# A minibinder meets a blue copper domain

Our target was a blue (type 1) copper domain-containing protein from Actinomycetota: MLVVLLLAGCAPAPPGTPVTGPATAGPDTAPSSPHTSAPAAVEVHLTCTTGNPDAPCVFRPADVSIRAGGTVRWVNDDATYHTVTSTGSLARRVPDGRFNAILDTVGATFTYTFTRPGGYPYYCQPHAEFMTGTVHVL

Our starting design was this 85-residue minibinder: MTVKDWAEILKKEFPDAEHELQKETGTNNYDDSIDFAKNNVRVFITAKGYVAVRKGKAVLEFTFKELSKESVEELIKIIKEVLAQ

Predicted complex (target, then binder):
């Protein structure tokens, strides 16, 4: 299930003014449809400080869910080279050309907006055997 | 030399390997990079001279100061050594 930082909040209270004629469409001062701001990007951190020799580097979290139109922001926490490279299959980890970003310094970022529902596996090319993730777009 | 020049040299040396020149799509304005695959050895090379040679979970990472004929010849030796293991 996609987690959205915006809440519905909740409280619609839509008392638009009564229609009094075309020239008097009221200002937008009445309670109207719930107004939601765009959700903040979901962040995924790239790190080699896991302490696990079987997976020394990871995407954290590796598995995220967003709604279509949602955005993910990858942030490199390391001085080490990492990539965010899309693939059609985590079994093979072959680039599929959808995205390929190189994050070569601490604090480097990559941002991508996903417009279509589906699963979007990706990996880090230097660390492909243990550094993988998936964006689930609902 | 460019990463494109290196890709051509690697194709000549390893004609039966998989070679791909990859576009960078991020905001960091990288030139293309190389994805090389032969058997269970994978090599990733950037236009800034970073190289990662993978065999399974083992990763050898280093950076050449420049993309030169001497550097690509050294990389070819490393790839052949890893392939021979």
């Amino acid at each position: 299930m996609l987690v959205v930082l915006l809440l519905a909040g909740c409280a619609p209270a839509p008392p638009g003014t009564p229609v009094t004629g075309p020239a008097t469409a009221g200002p937008d001062t009445a309670p109207s449809s719930p107004h939601t701001s765009a959700p903040a990007a979901v962040e995924v951190h790239l790190t080699c400080t896991t302490g696990n020799p079987d997976a020394p580097c990871v995407f954290r979290p590796a598995d995220v869910s967003i709604r279509a139109g949602g955005t993910v922001r990858w942030v490199n926490d390391d001085a080490t080279y990492h990539t965010v490279t899309s693939t059609g299959s985590l079994a093979r980890r072959v680039p599929d050309g959808r995205f390929n970003a190189i994050l070569d310094t601490v604090g480097a970022t990559f941002t991508y907006t996903f417009t279509r529902p589906g699963g979007y596996p990706y990996y880090c090319q230097p660390h492909a055997e243990f550094m993988t993730g998936t964006v689930h777009v609902l | 030399m460019t990463v494109k020049d290196w890709a051509e040299i690697l194709k000549k040396e390893f004609p039966d390997a998989e070679h791909e020149l990859q576009k960078e799509t991020g905001t960091n304005n990288y030139d293309d990079s190389i994805d090389f695959a032969k058997n269970n050895v994978r090599v990733f090379i950037t236009a800034k001279g970073y190289v990662a040679v993978r065999k399974g979970k083992a990763v050898l990472e280093f950076t050449f100061k420049e993309l030169s004929k001497e550097s690509v010849e050294e990389l070819i030796k490393i790839i052949k050594e890893v392939l021979a293991q």

Let's begin with the site. The binder laid its sheet across the target, with Phe44 against the target's Thr83, Ile102, Gln125 and Pro126. On one side, binder Lys23 and Thr25 hydrogen-bonded to target Asn100. On the other, binder Arg54 formed a salt bridge with target Glu129.

Every structure and binding change here came from computation, and none was measured at the bench. Each mutant was built on, and compared with, the best design so far, which I'll call the working design.

## The edge along target Asn100 and Gln125

After Thr25 to Phe and Asp35 to Asn, the binder was predicted to hold the target far more loosely than the starting design did. Phe25 lay against target Gly97, Phe99 and Asn100, but threonine's hydrogen bonds to the Asn100 backbone were gone. Asn35 gained a bond to target Gln125. A bulky ring may have spoiled the loop's backbone pairing, though the mutations weren't tested separately. Neither was kept.

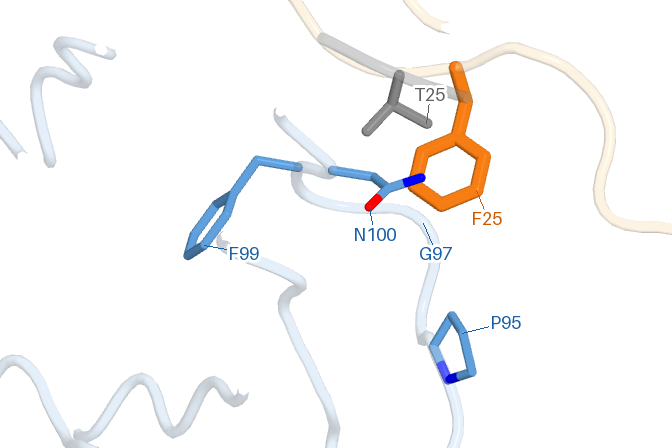
Thr25 to Phe near target Gly97, Phe99 and Asn100, with the old side chain gray, the new one orange and target residues blue. Each close-up shows one of several predicted models, with close polar atoms joined by dashes; some don't hold up in repeat predictions, and the text doesn't count them.

With Gln22 to Ser, binding was expected to be much poorer. Glutamine had reached from the first strand to hydrogen-bond with target Gln125, and serine was probably too short for that gap. The mutant couldn't be placed reliably on the target and was dropped.

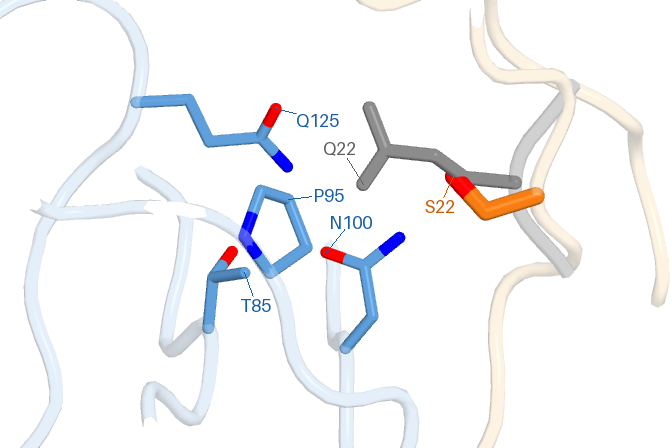
Gln22 to Ser, overlaid on the earlier pose near target Pro95, Asn100 and Gln125.

Next came Ser33 to Leu; predicted binding diminished. This second-strand serine had only grazed target Asn100, whereas leucine rested on Pro95. The binder shifted, gaining hydrogen bonds to target Asn100 and Arg92 while losing those from its own Gln22 and Glu24. Perhaps the extra bulk forced a poor trade. Serine stayed.

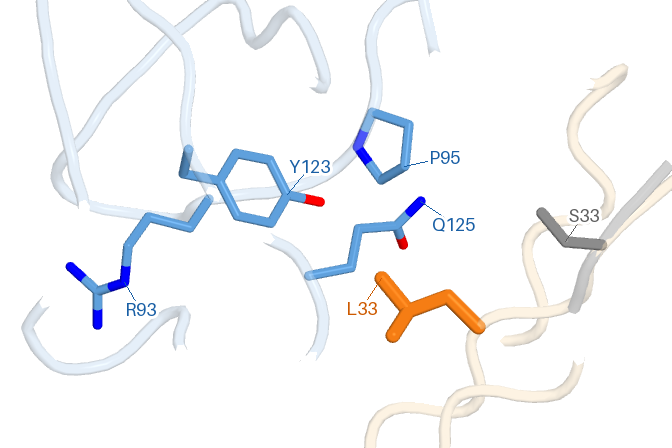
Ser33 to Leu beside target Arg93, Pro95 and Gln125.

After Lys23 to Ser and Arg54 to His, the modelled grip was far looser. Lys23 had bonded through its backbone to target Asn100, and Arg54 had engaged target Gln125, Pro126 and Glu129. No trustworthy arrangement emerged to show which change mattered, and the pair was set aside.

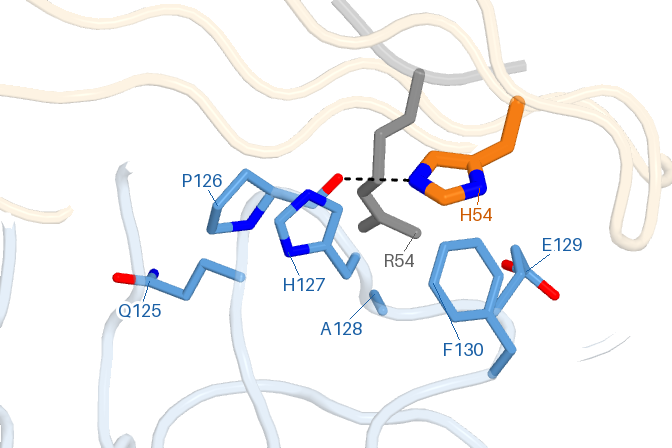
Arg54 to His beside the target loop from Gln125 to Phe130.

## The sheet between target Pro95 and Tyr81

With Glu20 to Tyr and Tyr50 to Arg, binding was expected to be much better, and this became the working design. Glu20 had lacked a stable partner, but tyrosine covered target Val94 and Pro95 and hydrogen-bonded to Arg92, using both ring and hydroxyl. On the fourth strand, Arg50 kept the old contact with target Tyr81, gave up Pro126 and added a salt bridge to Asp104. The whole binder also shifted, so we can't credit either mutation alone.

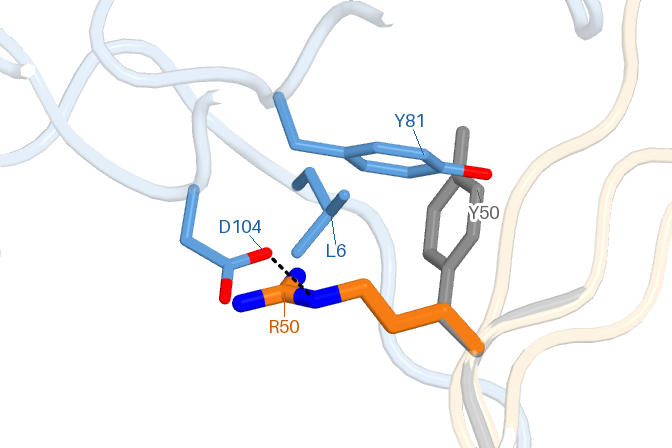
Tyr50 to Arg with target Leu6, Tyr81 and Asp104.

Then came Asp31 to Thr with Asp35 to Leu; predicted binding was enhanced. Thr31 kept aspartate's hydrogen bond to target Asn100, while binder Ser33 took over bonding to target Gln125. Leu35 brushed target Arg92 and Val94, where aspartate had made no lasting contact. Shedding charge from the second strand may have made it easier to bury. Both mutations were carried forward.

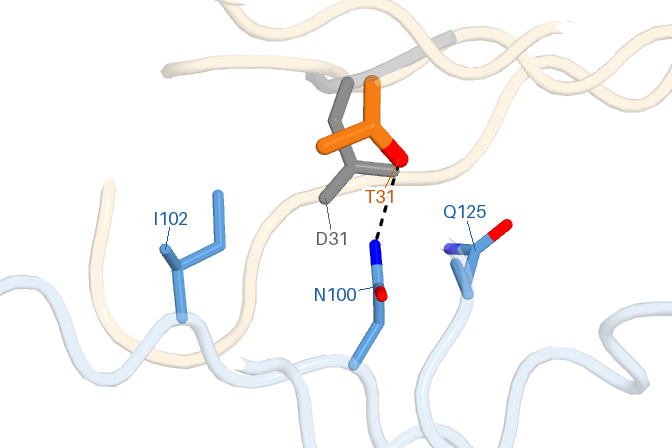
Asp31 to Thr near target Asn100, Ile102 and Gln125.

After Arg50 to Glu, the binder was predicted to hold on about as tightly as the working design. Glutamate still leaned on target Tyr81 but lost the salt bridge to Asp104. That bridge was apparently dispensable, perhaps because binder Lys48 also paired with the same aspartate. Arginine remained.

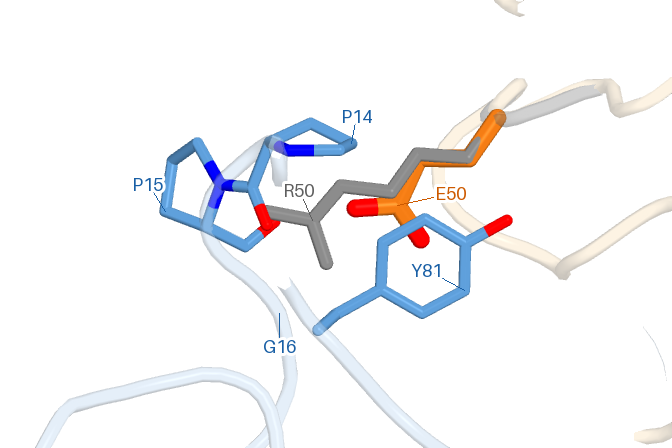
Arg50 to Glu near target Pro14, Pro15 and Tyr81.

With Glu24 to Trp, binding was expected to be poorer. Both side chains sat against target Ile102 from the same binder loop, so the larger ring found no new partner. The contacts didn't explain the decline, and glutamate stayed.

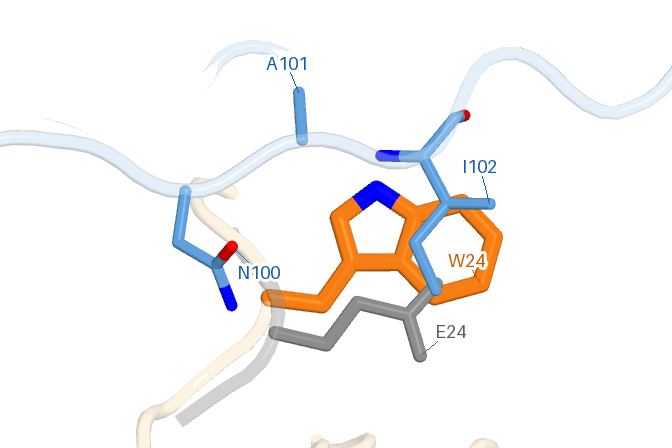
Glu24 to Trp beside target Asn100, Ala101 and Ile102.

## Target Pro126 and the patches around it

The next mutant combined Tyr20 to Met with Arg54 to Lys; computed binding fell sharply. Methionine still covered target Val94 and Pro95 but lacked tyrosine's bond to Arg92. Binder Arg54 had bonded to the backbone of target Pro126 and lain against Glu129 and Phe130, whereas lysine only skimmed that loop. Either loss could have mattered, and neither mutation was retained.

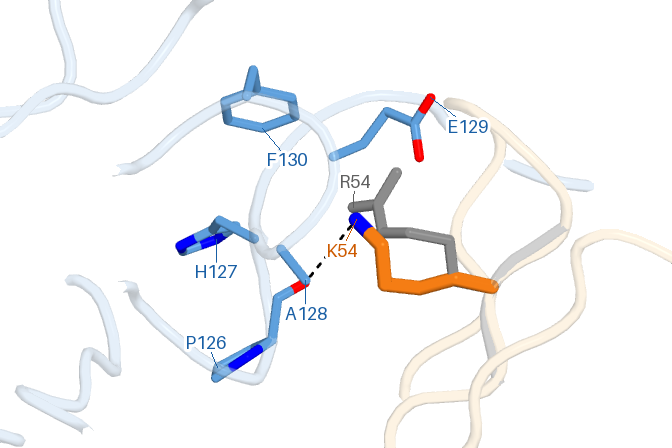
Arg54 to Lys beside target Pro126, Glu129 and Phe130.

After Phe44 to Leu, the modelled hold was looser. From the third strand, phenylalanine had spanned target Tyr81, Thr83, Gln125 and Pro126. Leucine reached only Gln125 and Pro126, and the binder's salt bridges to target Asp104 disappeared. Being hydrophobic seemed insufficient without the ring's breadth, so phenylalanine stayed.

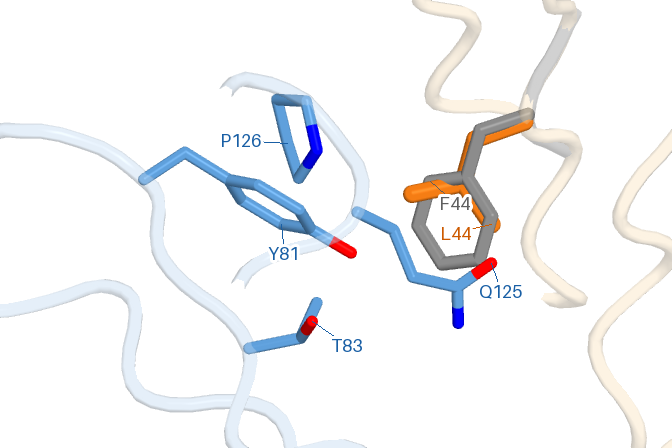
Phe44 to Leu among target Tyr81, Thr83, Gln125 and Pro126.

With Gln22 to Asp and Gly26 to Asn, binding was expected to be comparable. Asp22 kept the contact with target Pro95 and exchanged a hydrogen bond to Gly97's backbone for one to Asn100, plausibly an even trade. Asn26 just reached target Phe110, where glycine had had no regular partner. The working design was unchanged.

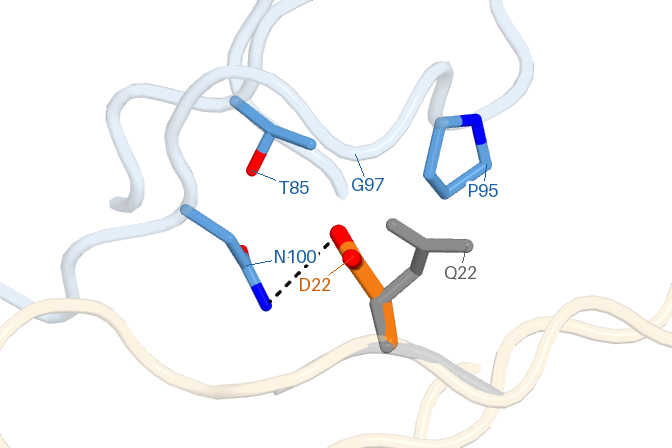
Gln22 to Asp near target Pro95, Gly97 and Asn100.

Then we had Glu18 to Ile with Phe44 to Ile; predicted binding was greatly diminished. The pair removed both the acid that bridged to target Arg92 and the ring that lay across target Tyr81 and Pro126. With no dependable placement of the mutant, we couldn't divide the blame. Both were discarded.

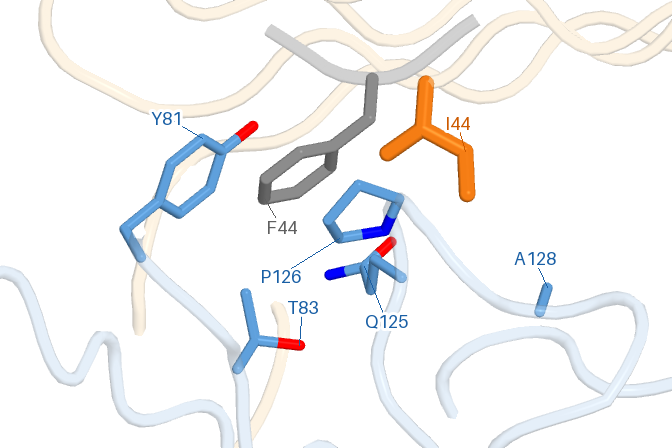
Phe44 to Ile, overlaid on the earlier pose near target Tyr81, Thr83 and Pro126.

After Leu35 to His and Arg54 to Lys, the binder was predicted to hold on far more loosely. Histidine, like leucine, only grazed the target around Val94. Lysine touched target Pro126 but lacked arginine's backbone bond there and its contacts with Glu129 and Phe130, and the binder shifted. Lysine had now appeared in two poor mutants, which made it suspect, though it was never tested alone. This pair was dropped too.

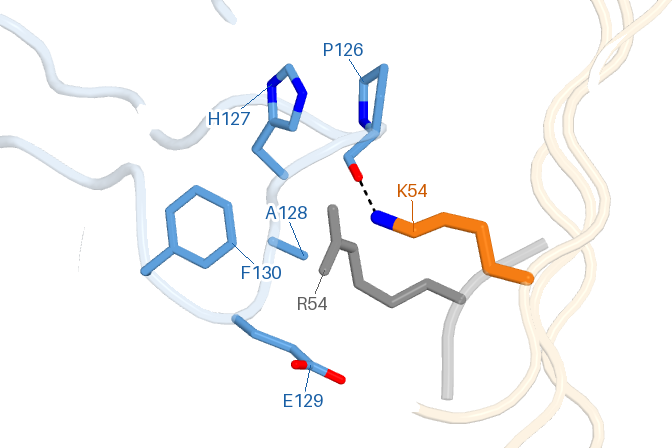
Arg54 to Lys alongside the target stretch from Pro126 to Phe130.

With Leu35 to Glu and Phe44 to Asp, binding was expected to be much poorer. Glu35 stayed marginal, near target Val94, while Asp44 retained only target Gln125 from the ring's former partners. A short, charged group was probably costly in that sheltered spot, although Glu35 may have contributed. Neither went forward.

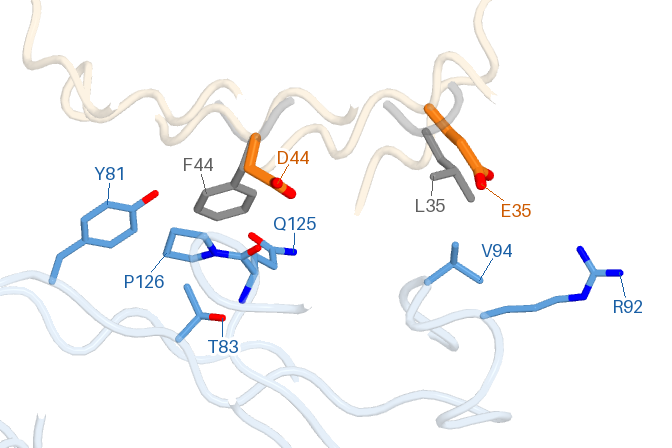
Phe44 to Asp and Leu35 to Glu with target Tyr81, Val94, Gln125 and Pro126.

## The flanks of the interface

Next was Lys23 to Tyr with Phe64 to Ser; predicted binding was preserved. Binder position 23 bonded to target Asn100 through its backbone, which tyrosine supplied as well as lysine had. Ser64 lost only a glancing touch on target Met1 and Leu2. Neither side chain seemed to bear much load, and the working design stood.

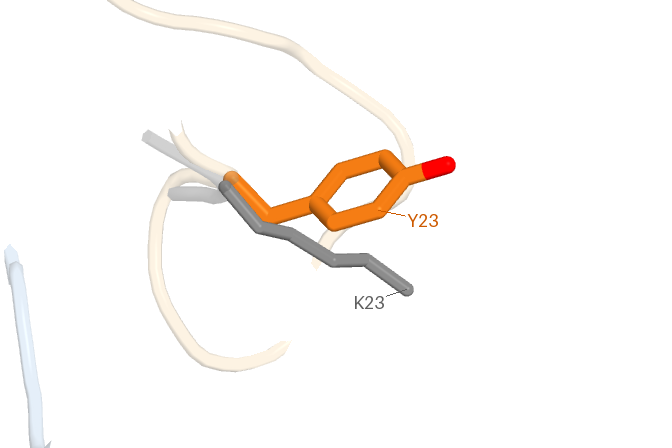
Lys23 to Tyr, with no target residue near enough to be drawn.

After Arg54 to Ser, the binder was predicted to hold on more tightly, and the mutation was kept. Serine gave up arginine's hydrogen bond and packing, scarcely reaching target Pro126. But binder Lys57 now settled against target Phe130 and bonded to the backbone of the target's Asp54. A small residue may have left room for that neighbor in a way the larger arginine, lysine and histidine could not.

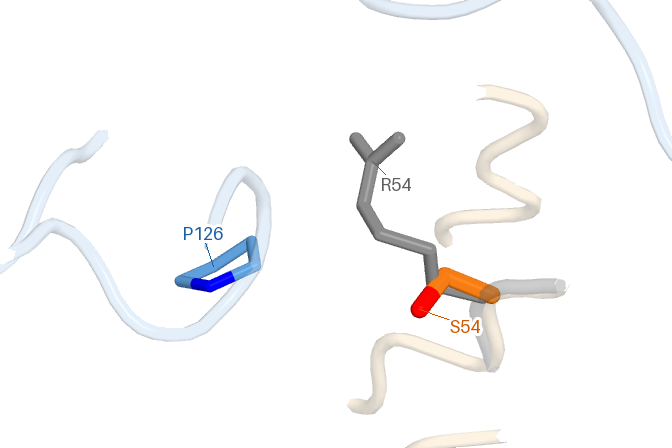
Arg54 to Ser beside target Pro126.

## The whole interface

The best design overall, predicted to bind far better than the start, carried Glu20 to Tyr, Asp31 to Thr, Asp35 to Leu, Tyr50 to Arg and Arg54 to Ser.

Its sequence was: MTVKDWAEILKKEFPDAEHYLQKETGTNNYTDSILFAKNNVRVFITAKGRVAVSKGKAVLEFTFKELSKESVEELIKIIKEVLAQ

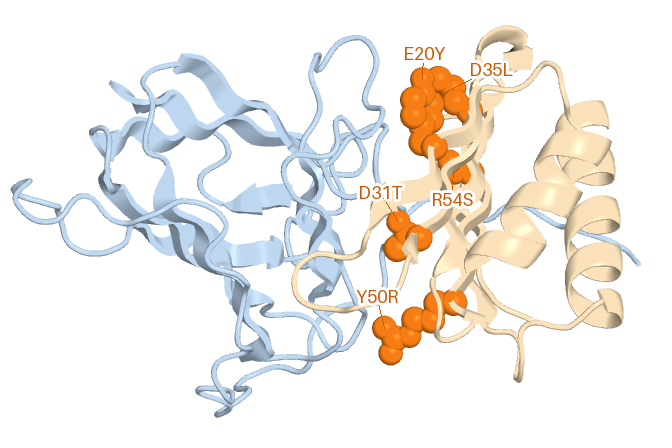
The final complex, with the target pale blue, the binder pale orange and side chains that differ from the start as orange spheres.

So what did this target want? The predictions favored a broad aromatic ring at binder position 44, spanning target Tyr81 and Pro126. They also favored designs with Tyr20 over target Val94 and Pro95, uncharged residues at 31 and 35, and Thr25 paired with the backbone of target Asn100, though that evidence came from double mutants. Position 22 seemed to need a polar group able to reach a partner, while position 50 accepted either charge against target Tyr81.

Serine was preferred at binder positions 33 and 54. What the predictions discouraged was extra bulk there or in the loop at 24 and 25, and any of the smaller or charged substitutes for Phe44.